The target is N-acetyldiaminobutyrate dehydratase from Rhodobacterales, or possibly one domain of it. The site is an acidic surface made mostly of loops, with exposed backbone and a few hydrophobic side chains.

Target sequence: MPDTGLSPVTVIDSRFTRKPLPLVRGAGQAFAVLYPENGAEYRTFNVIELTPGDVTRDLSHAEECVYYIESGSGLIRDLSDDAPQDLVEGSMIHIGVGDSYRLEAGDAGMRLIGGCVPVDPALYDLTEEEGSPA

Starting minibinder, 89 residues: DEERENETPEERRRRILRERMREIYPKYNRHLIRYKELKAEGDPEHAEEIASLRERIERLLAKAQIYVERDGSLLEEDGFGEMFDENLN

This is the structural model for those sequences.
């Protein structure tokens, strides 16, 4: 069937279409599924997979960001106040523009899905932290 | 809220940025006051607290900078422009 470029619905298989994001301090991983290079100039969608005890790097975005806790538990820490809030399966995180935060996985690890809306392109240009701790 | 129903999208965006800046400002001031008190004392026993306060101040300033880049009129409100003039060294 010819692809006319007018399809109203597109399916992305995240096993094959994804971009690693250097967000995790630890054994876990993060990657983008819907992001600027695959045509999503406004909405983004990332997956963050934290193994037990992992944390993310310190993060802040130029756009609002939302994450849903798909499984596991942990906390989100507001880095401007060192103020943690607990996260459990089903928690929804709203990260306002410029909020500085870190995600910290609990004993079962934590998997979350979400992203910035609209896109913050700087997220997709991040490089590995220099001297990354384990 | 009937006033907010008559807002344009741009007016709403500007209002939200100002509200968020007003949430930042008292935290910034509280940290800055404590930071300056400890720096003036010069007691090396407070070095870790000084570093922590500096980091919190810098994160609040980075957030405020994003807001100002989106709406420069925020600098017209008393106190907001002065946030960016402080020397933390």

Every structure and outcome here is a computed view of the interface, not a laboratory measurement.

The binder meets the target's Asp58 to Glu63, Asp78 to Asp82 and Gly96 to Ser100 stretches with two helices. Its Lys27 and His31 sit on the first helix, and Glu55, Arg56, Arg59, Leu60, Lys63, Tyr67 and Arg70 on the second. Each step alters the parent sequence, meaning the best design so far. Swapped residues are always the binder's, and their partners the target's.

Step 1 swaps Lys27 to Arg and Arg70 to Lys, and predicted binding drops. In the parent sequence, Lys27 forms a salt bridge with Asp81, while Arg70 pairs with Glu63 and hydrogen-bonds to the Ala62 backbone. The variant cannot be placed reliably on the target. Both swaps keep the positive charge, so reach or shape may matter, though neither is tested alone.

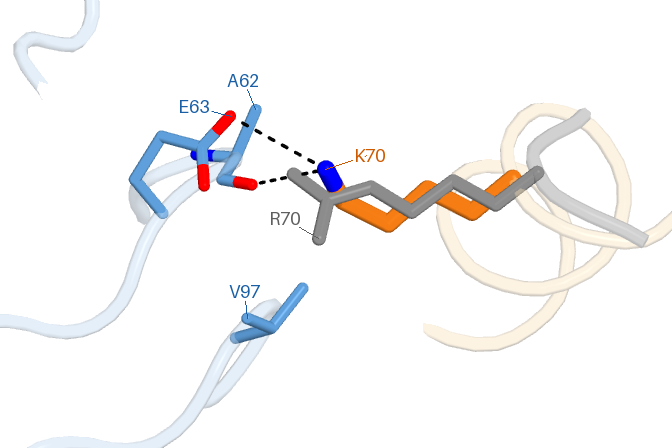
Arg70 to Lys beside Ala62, Glu63 and Val97, with the old side chain gray, the new one orange and target residues blue. These views use one predicted model apiece and draw its polar contacts as dashes; the discussion ignores those that don't recur across predictions.

Step 2 swaps Lys27 to Phe, and the modelled interaction is weakened. No dependable binding position emerges. A phenyl ring cannot replace the salt bridge to Asp81, which probably leaves that carboxylate facing a nonpolar group.

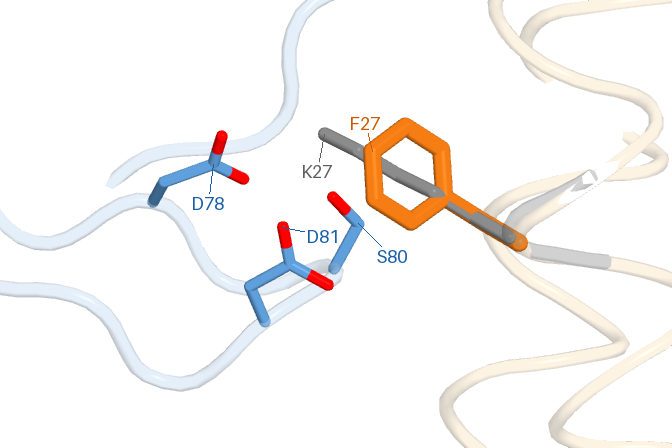
Lys27 to Phe, laid onto the earlier design's pose, near Asp78, Ser80 and Asp81.

Step 3 swaps His31 to Leu and Arg70 to Lys, which I read as a predicted loss for binding. Leucine cannot make the histidine's hydrogen bond to the Ser80 backbone, and lysine has fewer ways than arginine to engage Ala62 and Glu63 together. The docking is uncertain, and either swap could be responsible.

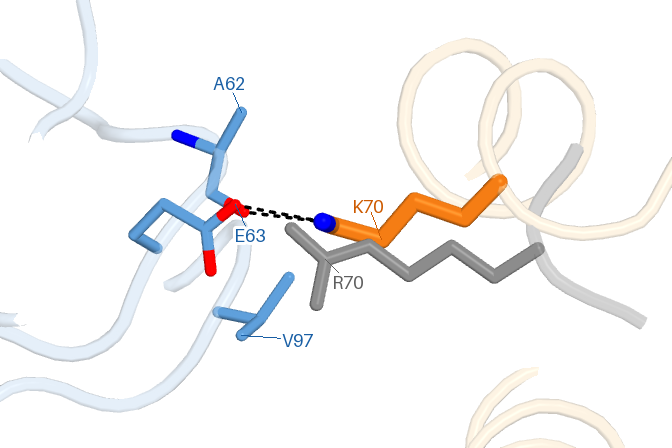
Arg70 to Lys near Ala62, Glu63 and Val97.

Step 4 swaps Glu55 to Phe, and the computed verdict is a setback. Glu55 lies near the like-charged Asp58, so removing its charge might seem helpful, yet the variant finds no convincing placement. The contacts do not explain this.

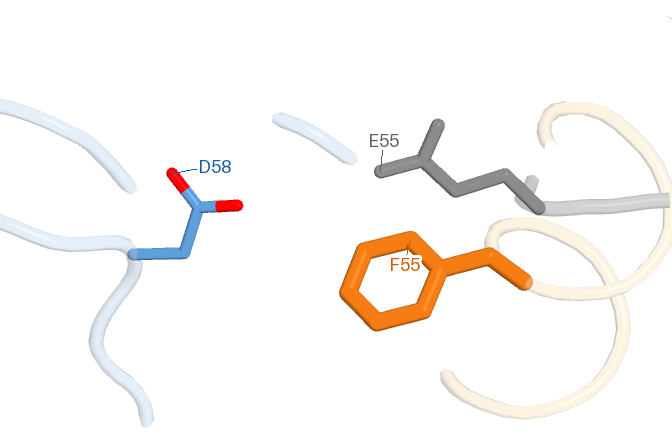
Glu55 to Phe beside Asp58.

Step 5 swaps Lys27 to Asn and Arg56 to His, and binding is predicted to be weaker than the parent sequence's. Lys27 pairs with Asp81 and Arg56 rests against Ser80, whereas the replacements have no trustworthy position. Both are shorter and largely uncharged, plausibly a poor match for this acidic stretch.

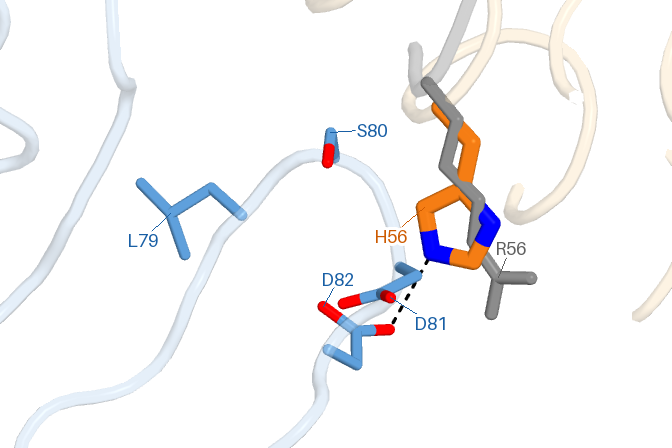
Arg56 to His near Leu79, Ser80, Asp81 and Asp82.

Step 6 swaps Arg56 to Lys and Arg70 to Asn, and predicted binding stays about level. Lys56 keeps the Ser80 contact, touches Asp81 and forms a salt bridge with Asp82. Asn70 gives up Ala62 and Glu63, and the binder's Ile66 takes over from Tyr67 against Val97. Gains and losses may cancel, and the parent sequence stays.

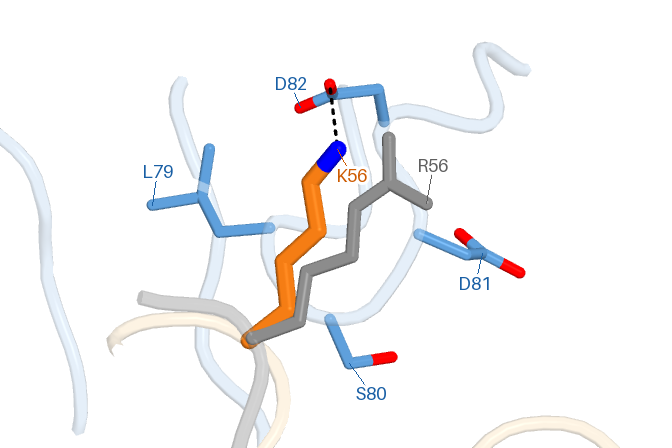
Arg56 to Lys near Leu79, Ser80, Asp81 and Asp82.

Step 7 swaps Arg20 to Leu and His31 to Met, and the modelled interaction is weakened. Arg20, on the first helix, only grazes Gly96 and Val97, while His31 bonds to the Ser80 backbone. With both polar groups gone, the binder's placement is unclear, and the blame cannot be divided.

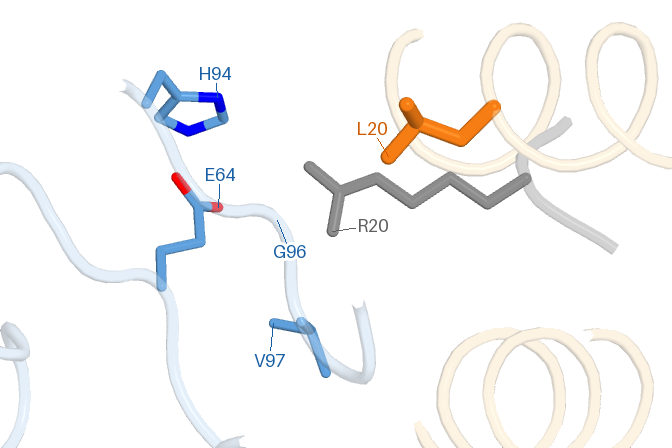
Arg20 to Leu near Glu64, His94, Gly96 and Val97.

Step 8 swaps Arg20 to Glu and Arg70 to Tyr, in my reading a loss for predicted binding. Tyrosine cannot keep the salt bridge to Glu63, and glutamate reverses the charge beside Gly96 and Val97. No reliable complex results, perhaps because the binder turns more negative against an acidic site.

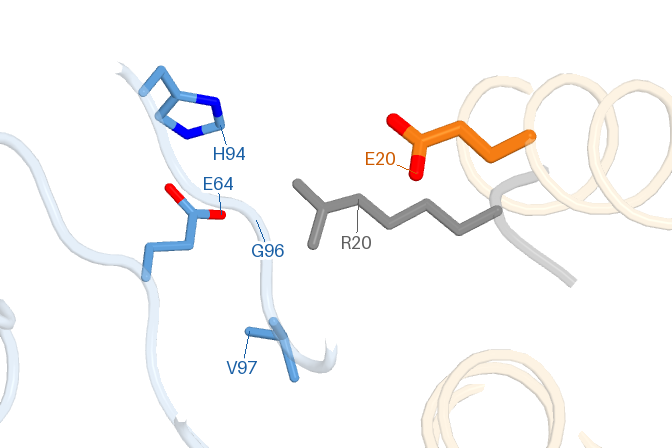
Arg20 to Glu near Glu64, His94, Gly96 and Val97.

Step 9 swaps Lys63 to Ile, and the prediction comes out as a setback. Lys63 lies along Gly98 and ends in a salt bridge with Asp99. Short, branched isoleucine offers neither that reach nor that charge, which likely explains why the variant has no settled position.

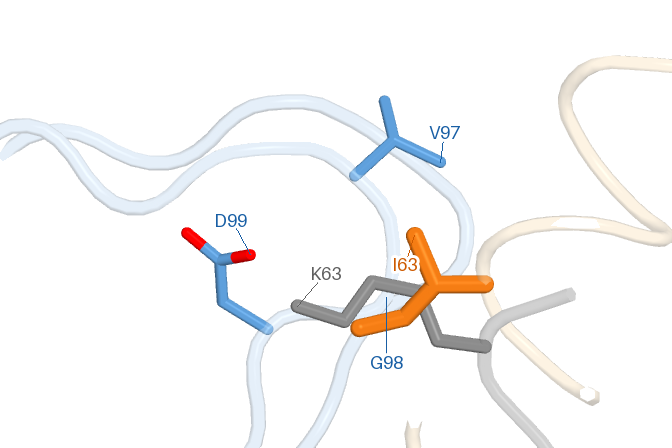
Lys63 to Ile near Val97, Gly98 and Asp99.

Step 10 swaps Arg59 to Trp and Leu60 to Ile, and the computed binding is stronger than the parent sequence's. Trp59 still covers Asp58, Leu79 and Ser100, but without arginine's salt bridge to Asp58 or hydrogen bond to Ser100. Ile60 touches Ser80 as leucine does, and the binder's Tyr67 loses Val97. A broad ring may suit the patch around Leu79, although the swaps share the credit. Both carry forward.

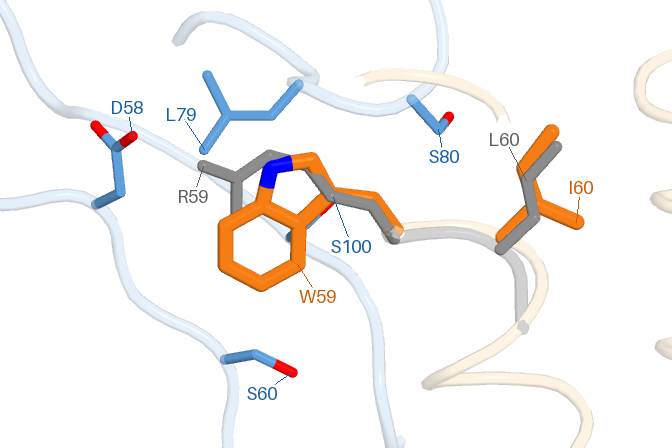
Arg59 to Trp and Leu60 to Ile among Asp58, Ser60, Leu79, Ser80 and Ser100.

Step 11 swaps Ile24 to Thr on the first helix and Gln65 to Arg on the second, and predicted binding rises. Neither position touches the target consistently, before or after, but the binder's Tyr67 returns to Val97. The effect looks indirect, possibly through helix packing or overall charge. Both swaps join the parent sequence.

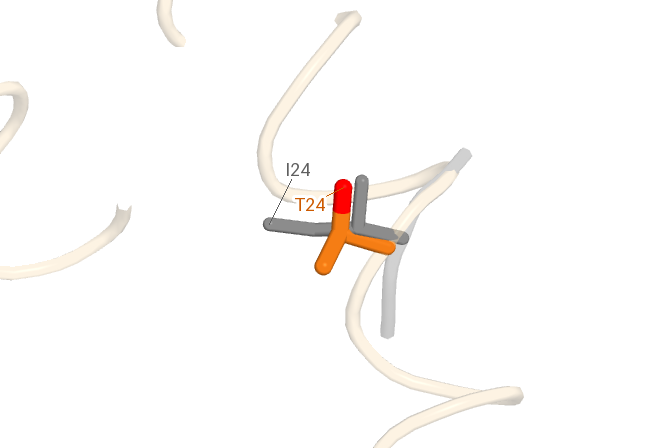
Ile24 to Thr, with no target residue close enough to draw.

Step 12 swaps Arg70 to Tyr, and the modelled interaction is strengthened. Tyr70 makes no lasting target contact. Instead, Arg13 on the binder's first helix takes over the Ala62 hydrogen bond and the Glu63 salt bridge, and its neighbor Leu17 meets Val97. The gain seems to come from this handover. The same swap appears in step 8, but alongside Glu20 and on an earlier parent sequence. Tyr70 is kept.

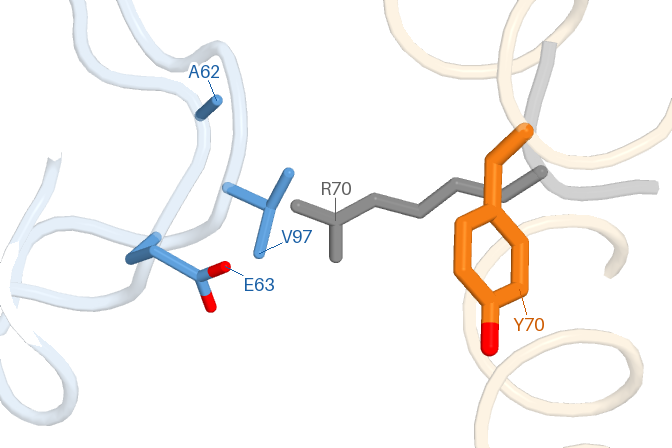
Arg70 to Tyr near Ala62, Glu63 and Val97.

Step 13 swaps Pro26 to Ile and Trp59 to Phe, which I take as a predicted loss. Position 26, on the first helix, stays off the interface. Phe59 keeps Leu79 and Ser100 but no longer reaches Asp58, and the binder's Lys27 stops resting against Ser80. The smaller ring may cover too little, though replacing proline could also shift the helix.

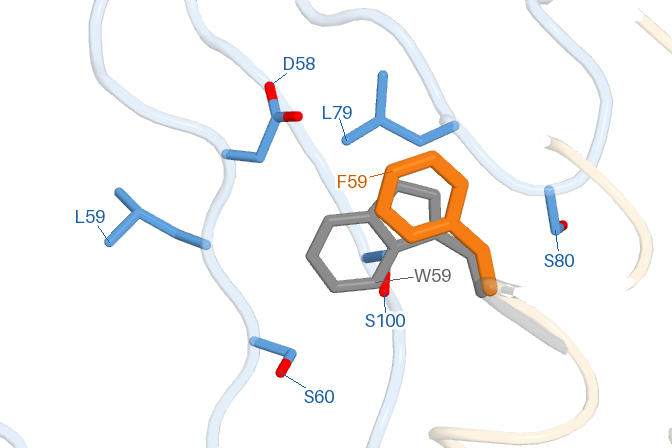
Trp59 to Phe among Asp58, Leu59, Ser60, Leu79, Ser80 and Ser100.

Step 14 swaps Lys27 to Arg and Trp59 to Phe, and the computed result is a setback. Arg27 keeps lysine's Asp81 salt bridge and Ser80 hydrogen bond and adds a bridge to Asp78, but loses its packing against Ser80. Phe59 gains Ser80 and again misses Asp58. That recurring loss suggests ring size matters, although phenylalanine is never tested alone.

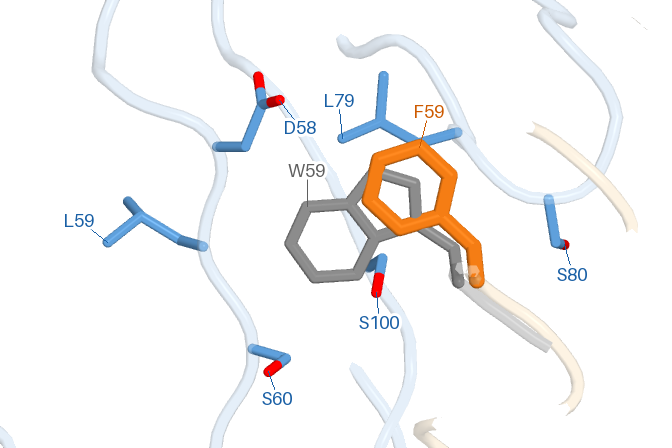
Trp59 to Phe near Asp58, Leu79, Ser80 and Ser100.

Step 15 swaps Arg13 to Tyr and Lys27 to Gln, and predicted binding is far weaker than the parent sequence's. Neutral replacements cannot form the salt bridges to Glu63 and Asp81. Losing both anchors at once probably explains why the binder can no longer be positioned with confidence.

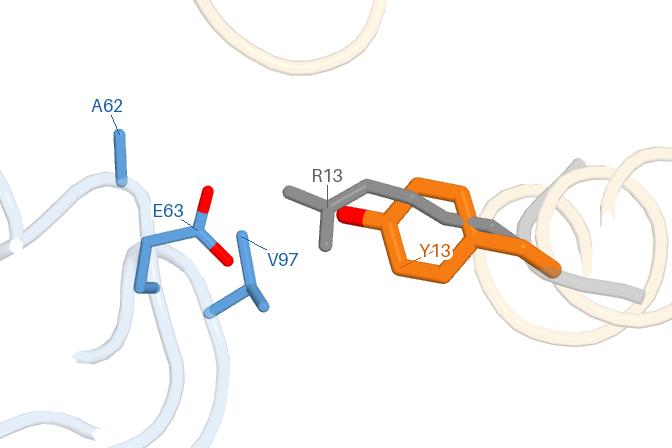
Arg13 to Tyr, laid onto the earlier design's pose, near Ala62, Glu63 and Val97.

Step 16 swaps Leu17 to Ile and Arg20 to Tyr, and predicted binding drops sharply. In this parent sequence Leu17 leans on Val97, while Arg20 lies against Gly96, hydrogen-bonds to the Val97 backbone and pairs with Asp99. The variant's placement is unreliable. Losing arginine's polar contacts is the likelier cause, but isoleucine's different branching may contribute.

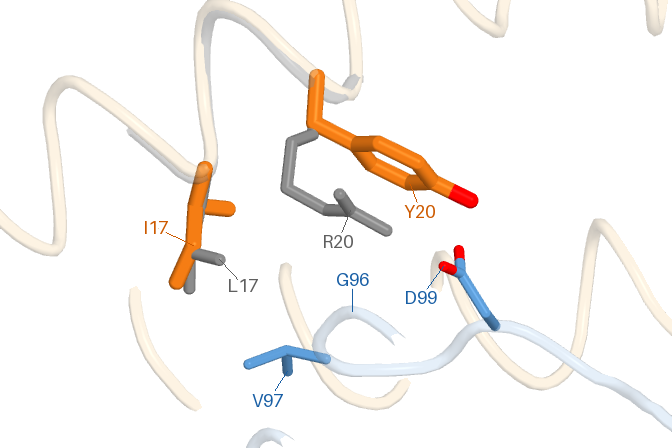
Arg20 to Tyr and Leu17 to Ile, laid onto the earlier design's pose, near Gly96, Val97 and Asp99.

The best design is the one from step 12, carrying Thr24, Trp59, Ile60, Arg65 and Tyr70. It is predicted to bind far better than the start, with a confidently modelled interface.

Final sequence: DEERENETPEERRRRILRERMRETYPKYNRHLIRYKELKAEGDPEHAEEIASLRERIEWILAKARIYVEYDGSLLEEDGFGEMFDENLN

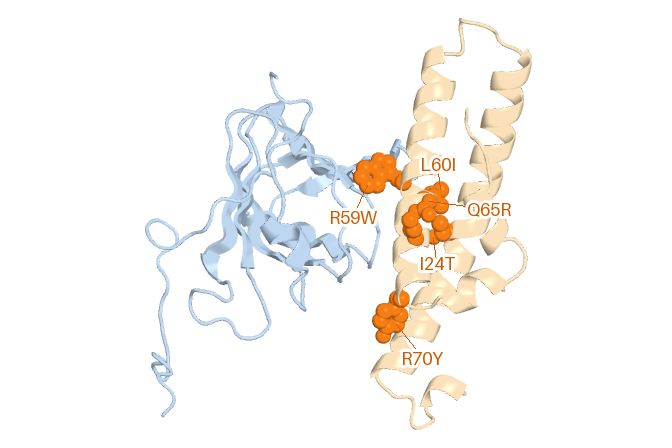
The final complex, with the target pale blue, the binder pale orange and side chains that differ from the start as orange spheres.

The predictions favor long, positive binder side chains facing the target's carboxylates: Arg13 at Glu63, Arg20 and Lys63 at Asp99, and Lys27 at Asp81. Position 56, by Ser80 and Asp81, appears to accept arginine or lysine. They also favor hydrogen-bond donors for exposed target backbone, with Arg13 at Ala62, His31 at Ser80, and Arg20 and Tyr67 at Val97. The binder's packing comes from a large ring, Trp59, across Asp58, Leu79 and Ser100, supported by Leu17 and Tyr67 on Val97, Ile60 on Ser80 and Ile66 on Ala62. Position 70 need not be charged when Arg13 serves Glu63.

The clearest swaps to avoid, in these models, are Lys27 to Phe, Lys63 to Ile and Glu55 to Phe, each unfavorable alone. Paired swaps also caution against replacing Arg13, Arg20 or His31, or shrinking Trp59.